The binder covers a mostly helical surface of the azaphilone pigments biosynthesis cluster protein L N-terminal domain-containing protein, from the Fusarium fujikuroi species complex. The surface runs from a charged patch, past small polar residues, to a hydrophobic end.

Target: MDPASLSFGIVSLAMQLVQTAKAVKEYIATYKSAAKELDSLADKLDDIETICCSLEFILSDEIQRFTALEVNLLKKLSRIIEQCLSKVSDIHSILDTISRTQKNTQNPLKTVGALFLRYRDQIRLATNGLDRSLSSLQLHMTANILYSTPACNLKTFF

Starting binder: NIEEIKEEKEEEKELLEEIKEVIEFVDELIEEAEESGDEGSPGRKKMLEAKKKRLEKMLEKYEKQYEEYEEELEEEEEEEEEEEEN

Predicted starting complex, target first:
């Protein structure tokens, strides 16, 4: 697959991830008083949005100037972004479930609290997974810069 | 649950191994910069050392989290044993 097609796919996935992250942040704003775990998640979603915007800028410029990142890096980035989208989508589904369930109860605040306790570990693990994905993006971008430096005798990191 | 924690621990181990590999590569680049005596690039060695420090902080963070997952698995296994005895 050529670098331009990989870059376009990554930008498309990154935009989907940003939109899903924003939808989750709306739920976090609604339920922030009900679950402290959401504070850490909101920070990770902000970081994800920042990285995705940076990737969009870099890869859109790369497409126009035909300055290619290495194909193996682009494939890795695509896989990591897909993983992030999957985990954020899982969280979104949990929050959708909580939102729908509380609408069918007489005491919505008590129900939301109980549901967040029920999903607490799943949210924490997904948040940890997102943090890992952010670190993996940083790691591979750092490795690519070192690999691409002309003054170095570089080896493949993968 | 125990299976989810095990999966997260395995993903963490994979990242730890990748970080270590990149650190080893950065160490090789630092040695090359020292041996070549590149007079025009004193900032290159400092840049490589700064990147290595960031990688070491990342490694320390995930080694600590890996230990936390191991503790969490022990706690979940002990809770299962207590419930089975009761």
């Amino acid at each position: 697959m050529d670098p331009a097609s990989l870059s376009f796919g990554i930008v498309s996935l990154a935009m989907q991830l940003v939109q899903t992250a924003k939808a989750v942040k709306e739920y976090i704003a609604t339920y922030k008083s009900a679950a402290k775990e959401l504070d850490s998640l909101a920070d990770k979603l902000d970081d994800i949005e920042t990285i995705c915007c940076s990737l969009e800028f870099i890869l859109s410029d790369e497409i126009q100037r035909f300055t290619a990142l290495e194909v193996n890096l682009l494939k890795k980035l695509s896989r990591i972004i897909e993983q992030c989208l999957s985990k954020v989508s899982d969280i979104h589904s949990i929050l959708d479930t909580i939102s729908r369930t509380q609408k069918n109860t007489q005491n919505p605040l008590k129900t939301v609290g109980a549901l967040f306790l029920r999903y607490r570990d799943q949210i924490r693990l997904a948040t940890n997974g997102l943090d890992r994905s952010l670190s993996s993006l940083q790691l591979h971008m750092t490795a690519n810069i070192l690999y691409s430096t002309p003054a170095c005798n570089l080896k493949t990191f993968f | 649950n125990i299976e989810e924690i095990k999966e997260e621990k395995e993903e963490e181990k994979e990242l730890l191994e990748e970080i270590k590999e990149v650190i080893e590569f950065v160490d090789e680049l630092i040695e090359e910069a020292e041996e070549s005596g590149d007079e025009g690039s004193p900032g290159r060695k400092k840049m490589l050392e700064a990147k290595k420090k960031r990688l070491e902080k990342m490694l320390e963070k995930y080694e600590k989290q890996y230990e936390e997952y191991e503790e969490e698995l022990e706690e979940e296994e002990e809770e299962e044993e207590e419930e089975e005895e009761n």

Both the complexes and the binding outcomes here are computed, not measured. Substitutions are in the two-helix binder, and the residues they contact are the target's. Each design is compared with the parent, the best so far.

Q: Binder F25, in the first helix, rests against target L146 and F157. Is F25L predicted to weaken binding?

A: No, binding looks unaffected. Leucine lies against L146 and Y147, so a smaller hydrophobe apparently suffices. The parent stays.

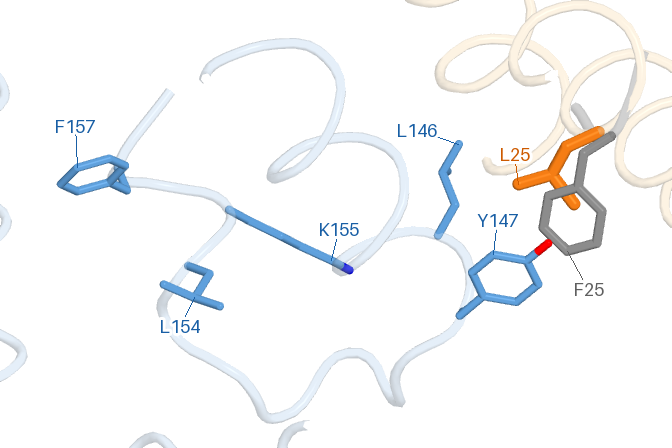
F25L near target L146, Y147 and F157, with the old side chain gray, the new one orange and target residues blue. The close-ups each come from a single predicted structure, whose polar contacts are dashed; only those that persist from model to model count as bonds in the text.

Q: Binder E11 forms salt bridges with K87 and R132. Is E11Y predicted to be the better binder?

A: No, it is predicted to be far worse, with no reliable pose. A bulky ring may fit poorly between these basic residues.

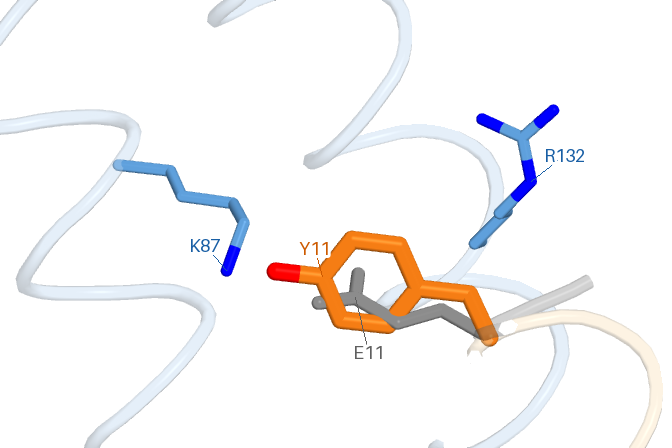
E11Y near target K87 and R132.

Q: Binder L15 touches R132 and S136, and V22 touches L139 and F157. L15K/V22I: keep or toss?

A: Toss; predicted binding worsens greatly, and the model finds no convincing placement. Lysine beside R132 may be repelled, though isoleucine could also contribute.

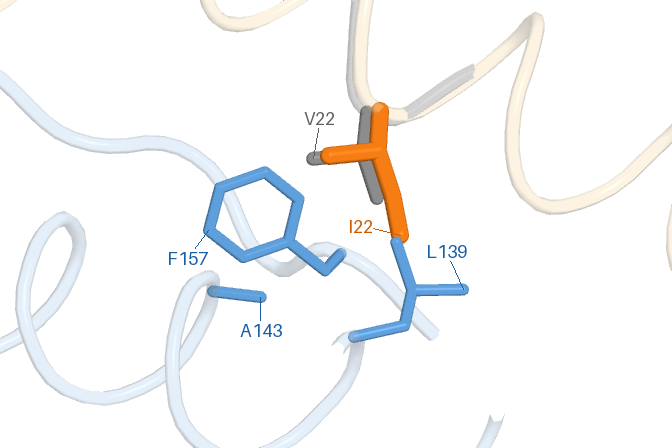
V22I near target L139, A143 and F157, with the variant laid onto the parent's pose.

Q: Binder E76, in the second helix, has no stable contact. Would E76R be a gain or a loss?

A: A predicted gain, making this the parent. Arginine bridges to D121 despite nearby R124, and binder I5 and M47 gain contacts. Removing a negative charge near D121 may be what helps.

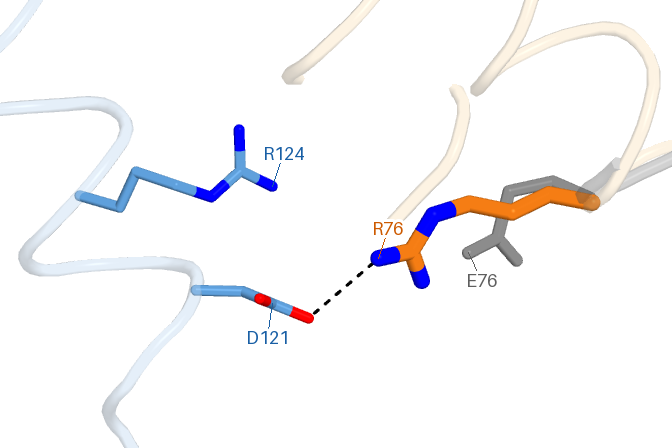
E76R near target D121 and R124, with the old binder laid onto the new pose.

Q: Binder R54 leans on F158. Does R54N reduce predicted affinity?

A: No, it seems steady. Asparagine makes no lasting contact, suggesting that this loop contact is dispensable. The parent stays.

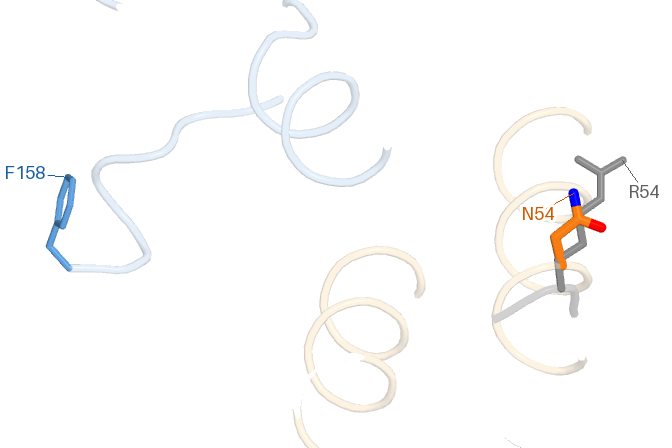
R54N near target F158.

Q: Binder R44 only grazes P150, A151 and L154. Is R44I expected to bind better than the parent?

A: No, they are on par. Isoleucine settles against K155, apparently trading one marginal contact for another.

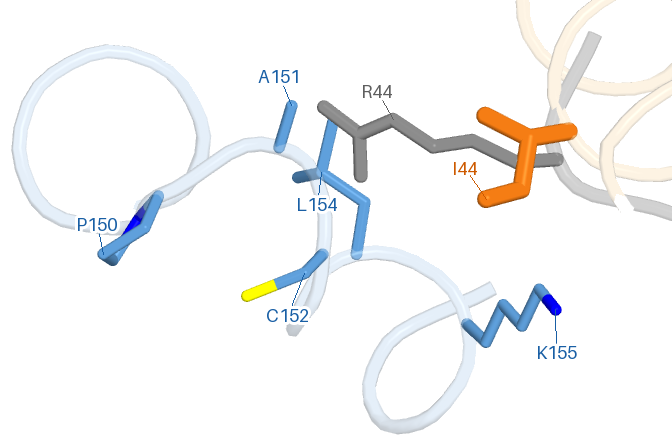
R44I near target P150, A151, L154 and K155.

Q: Binder E12 bridges to R132, and R54 contacts F158. Does E12Y/R54Y weaken predicted binding?

A: No, it looks unaffected, and the parent stays. Y12 lies against R132 and hydrogen-bonds to the N128 backbone, while Y54 retains F158. These contacts, with new salt bridges elsewhere, may offset the lost one.

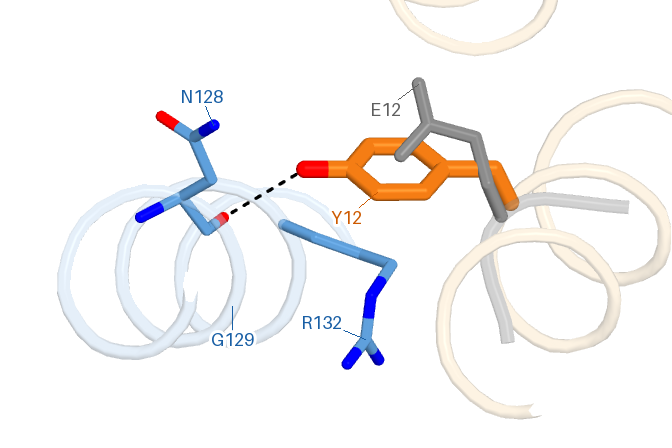
E12Y near target N128 and R132.

Q: Binder L15 touches R132 and S136, while Q65 brushes N128 and R132. Is L15F/Q65R predicted to be the better binder?

A: Yes, and it becomes the parent. F15 spreads across R132, S135, S136 and L139. R65, though close to R132, bridges to D131 and hydrogen-bonds to N128's backbone and side chain. Broader packing and added polar bonds could both help, but their shares cannot be separated.

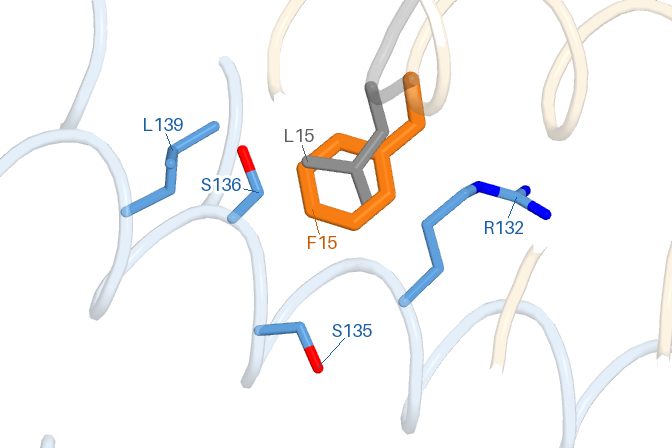
L15F near target R132, S135, S136 and L139.

Q: Binder R65 engages N128 and D131, and E72 bridges to R124. R65Y/E72I: keep or toss?

A: Toss; predicted binding is much worse. Y65 manages a hydrogen bond to D131, I72 has no steady partner, and binder Y69 loses its bond to N128. Losing both salt bridges probably hurts.

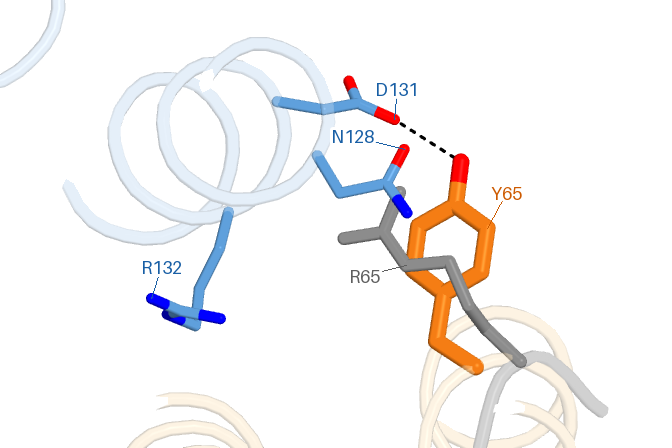
R65Y near target N128, D131 and R132.

Q: Binder E18 pairs with target K76 and H140, while F25 now rests on L146 and Y147. Would E18K/F25W be a gain or a loss?

A: A predicted loss. K18 only skims L139, and W25 shifts to A143 and L146. Reversing the charge facing target K76 is a plausible cause, but so is the larger ring.

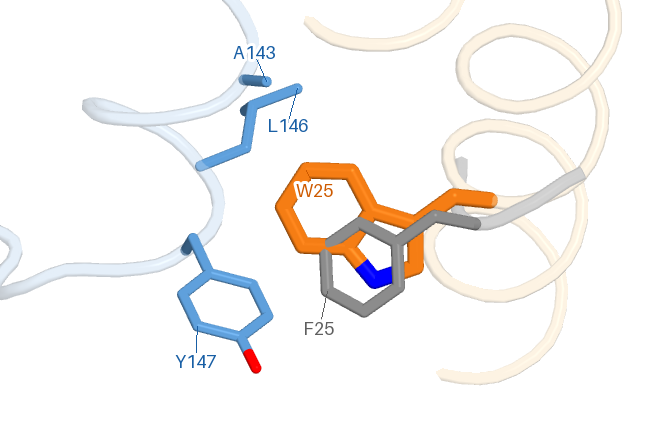
F25W near target A143, L146 and Y147.

Q: Binder R65 holds N128 and D131, and E72 pairs with R124. Does R65A/E72K reduce predicted affinity?

A: Yes, sharply. Neither replacement keeps a stable contact, and binder Y69 again releases N128. This polar network seems important, although neither position is tested alone.

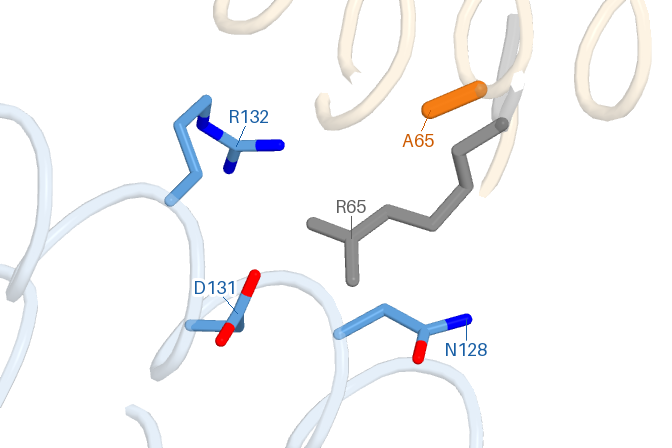
R65A near target N128, D131 and R132.

Q: Binder F15 covers R132, S135, S136 and L139, and F25 meets L146 and Y147. Is F15K/F25S expected to outdo the parent?

A: No, it is much poorer. K15 hydrogen-bonds to S136 and the R132 backbone but leaves L139, while S25 loses contact. Binder E8 and E18 also lose their bridges to target K87 and K76. The new bonds apparently cannot make up for all this.

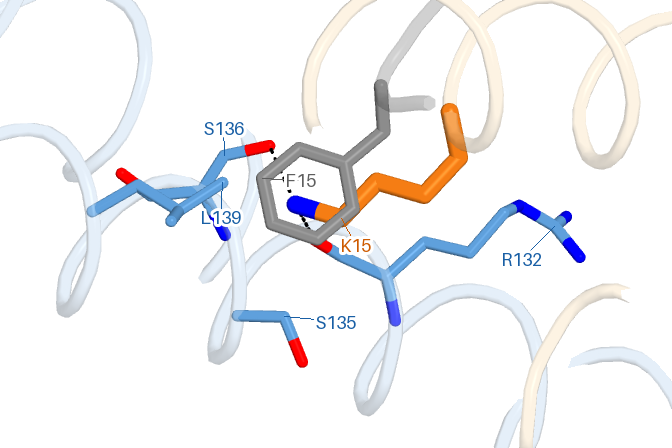
F15K near target R132, S135, S136 and L139.

Q: Binder F25 touches L146 and Y147; Y62 lies against R132 and S135, hydrogen-bonding to S135 and the D131 and R132 backbones. Does F25I/Y62H weaken predicted binding?

A: No, it looks unaffected, and the parent stays. I25 keeps Y147, while H62 keeps the packing and the S135 bond. The backbone bonds therefore seem expendable.

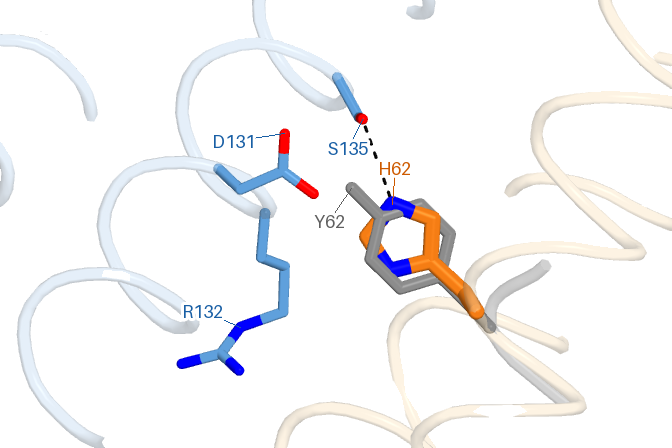
Y62H near target D131, R132 and S135.

Q: Binder V26 scarcely reaches L146. Is V26A predicted to be the better binder?

A: No, it is predicted to be comparable. Alanine also just grazes L146, so this position probably contributes little.

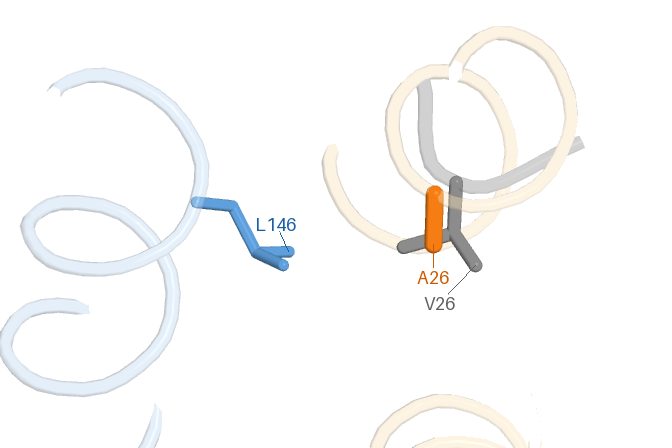
V26A near target L146.

Q: In this parent, binder E11 bridges only to R132. E11T: keep or toss?

A: Either, since predicted binding is unaffected; the parent stays. Threonine rests against R132. The charge seems optional here, so tyrosine's earlier penalty may reflect bulk, though that parent also had the K87 bridge to lose.

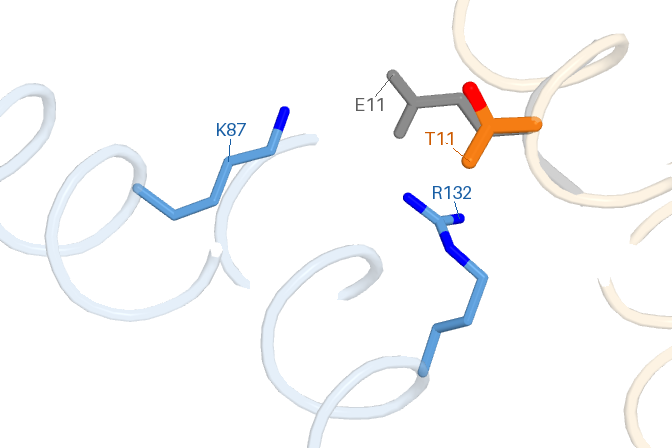
E11T near target K87 and R132.

Q: Binder F15 spans R132, S135, S136 and L139, and M58 touches S135. Would F15E/M58L be a gain or a loss?

A: A large predicted loss. L58 keeps S135, while E15 touches R132 and hydrogen-bonds to S136 but gives up S135 and L139. A charged group may suit this spot poorly, though M58L could share responsibility.

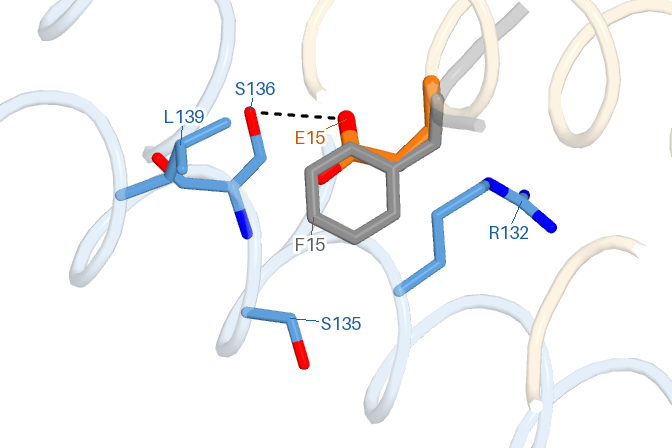
F15E near target R132, S135, S136 and L139.

Q: Binder R76 bridges to D121, close to R124. Does R76H reduce predicted affinity?

A: No, it seems steady, although histidine has no lasting contact. The earlier gain may thus owe more to removing glutamate than to making a salt bridge. The parent stays.

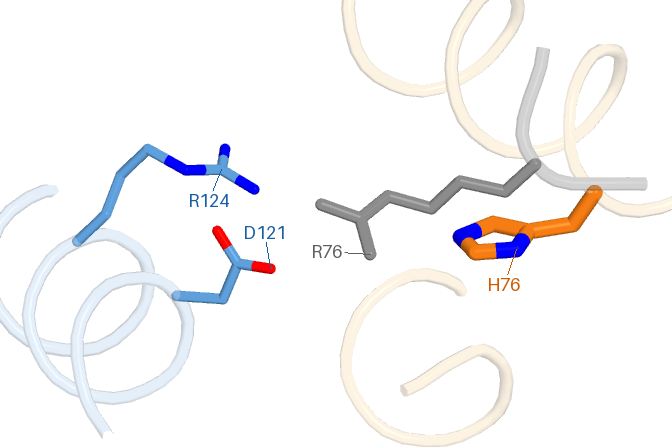
R76H near target D121 and R124.

Q: Binder F15 lies across R132, S135, S136 and L139, which I19 just brushes. Is F15M/I19T expected to bind better than the parent?

A: No, far worse. M15 reaches the same residues and T19 still brushes L139, so their contacts do not explain the drop. Binder Y62 loses its backbone bonds, but that was tolerated before. Ring shape at 15 or hydrophobicity at 19 may matter.

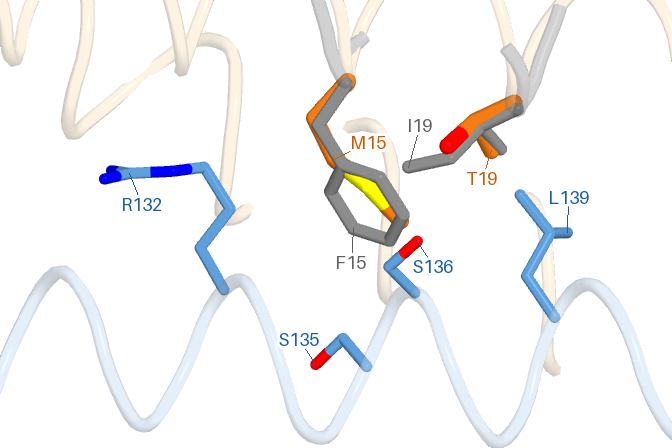
F15M/I19T near target R132, S135, S136 and L139.

The best design carries L15F/Q65R/E76R. It is predicted to bind far better than the start, with a confidently modelled interface.

Final binder: NIEEIKEEKEEEKEFLEEIKEVIEFVDELIEEAEESGDEGSPGRKKMLEAKKKRLEKMLEKYEKRYEEYEEELEEREEEEEEEEEN

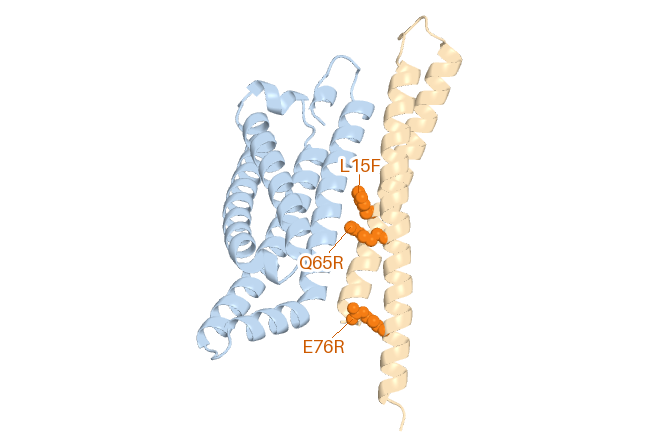
The final complex, with the target pale blue, the binder pale orange and side chains that differ from the start as orange spheres.

What does this target want? The predictions favor phenylalanine at binder position 15, covering target R132, S135, S136 and L139, and arginine at 65, engaging N128 and D131. They also favor keeping binder E72 opposite target R124 and E18 opposite target K76 and H140. All these preferences rest on paired substitutions.

Around that core, binder E8, E11 and E12 face target R132, though 11 and 12 each tolerate a neutral replacement. Binder 62 takes tyrosine or histidine against target S135, and 25 takes phenylalanine, leucine or isoleucine at the hydrophobic end. At binder 76, arginine or histidine looks preferable to glutamate, while 26, 44 and 54 appear permissive. The predictions argue against tyrosine at 11, charged residues at 15, and giving up the salt bridges at 65 and 72 together.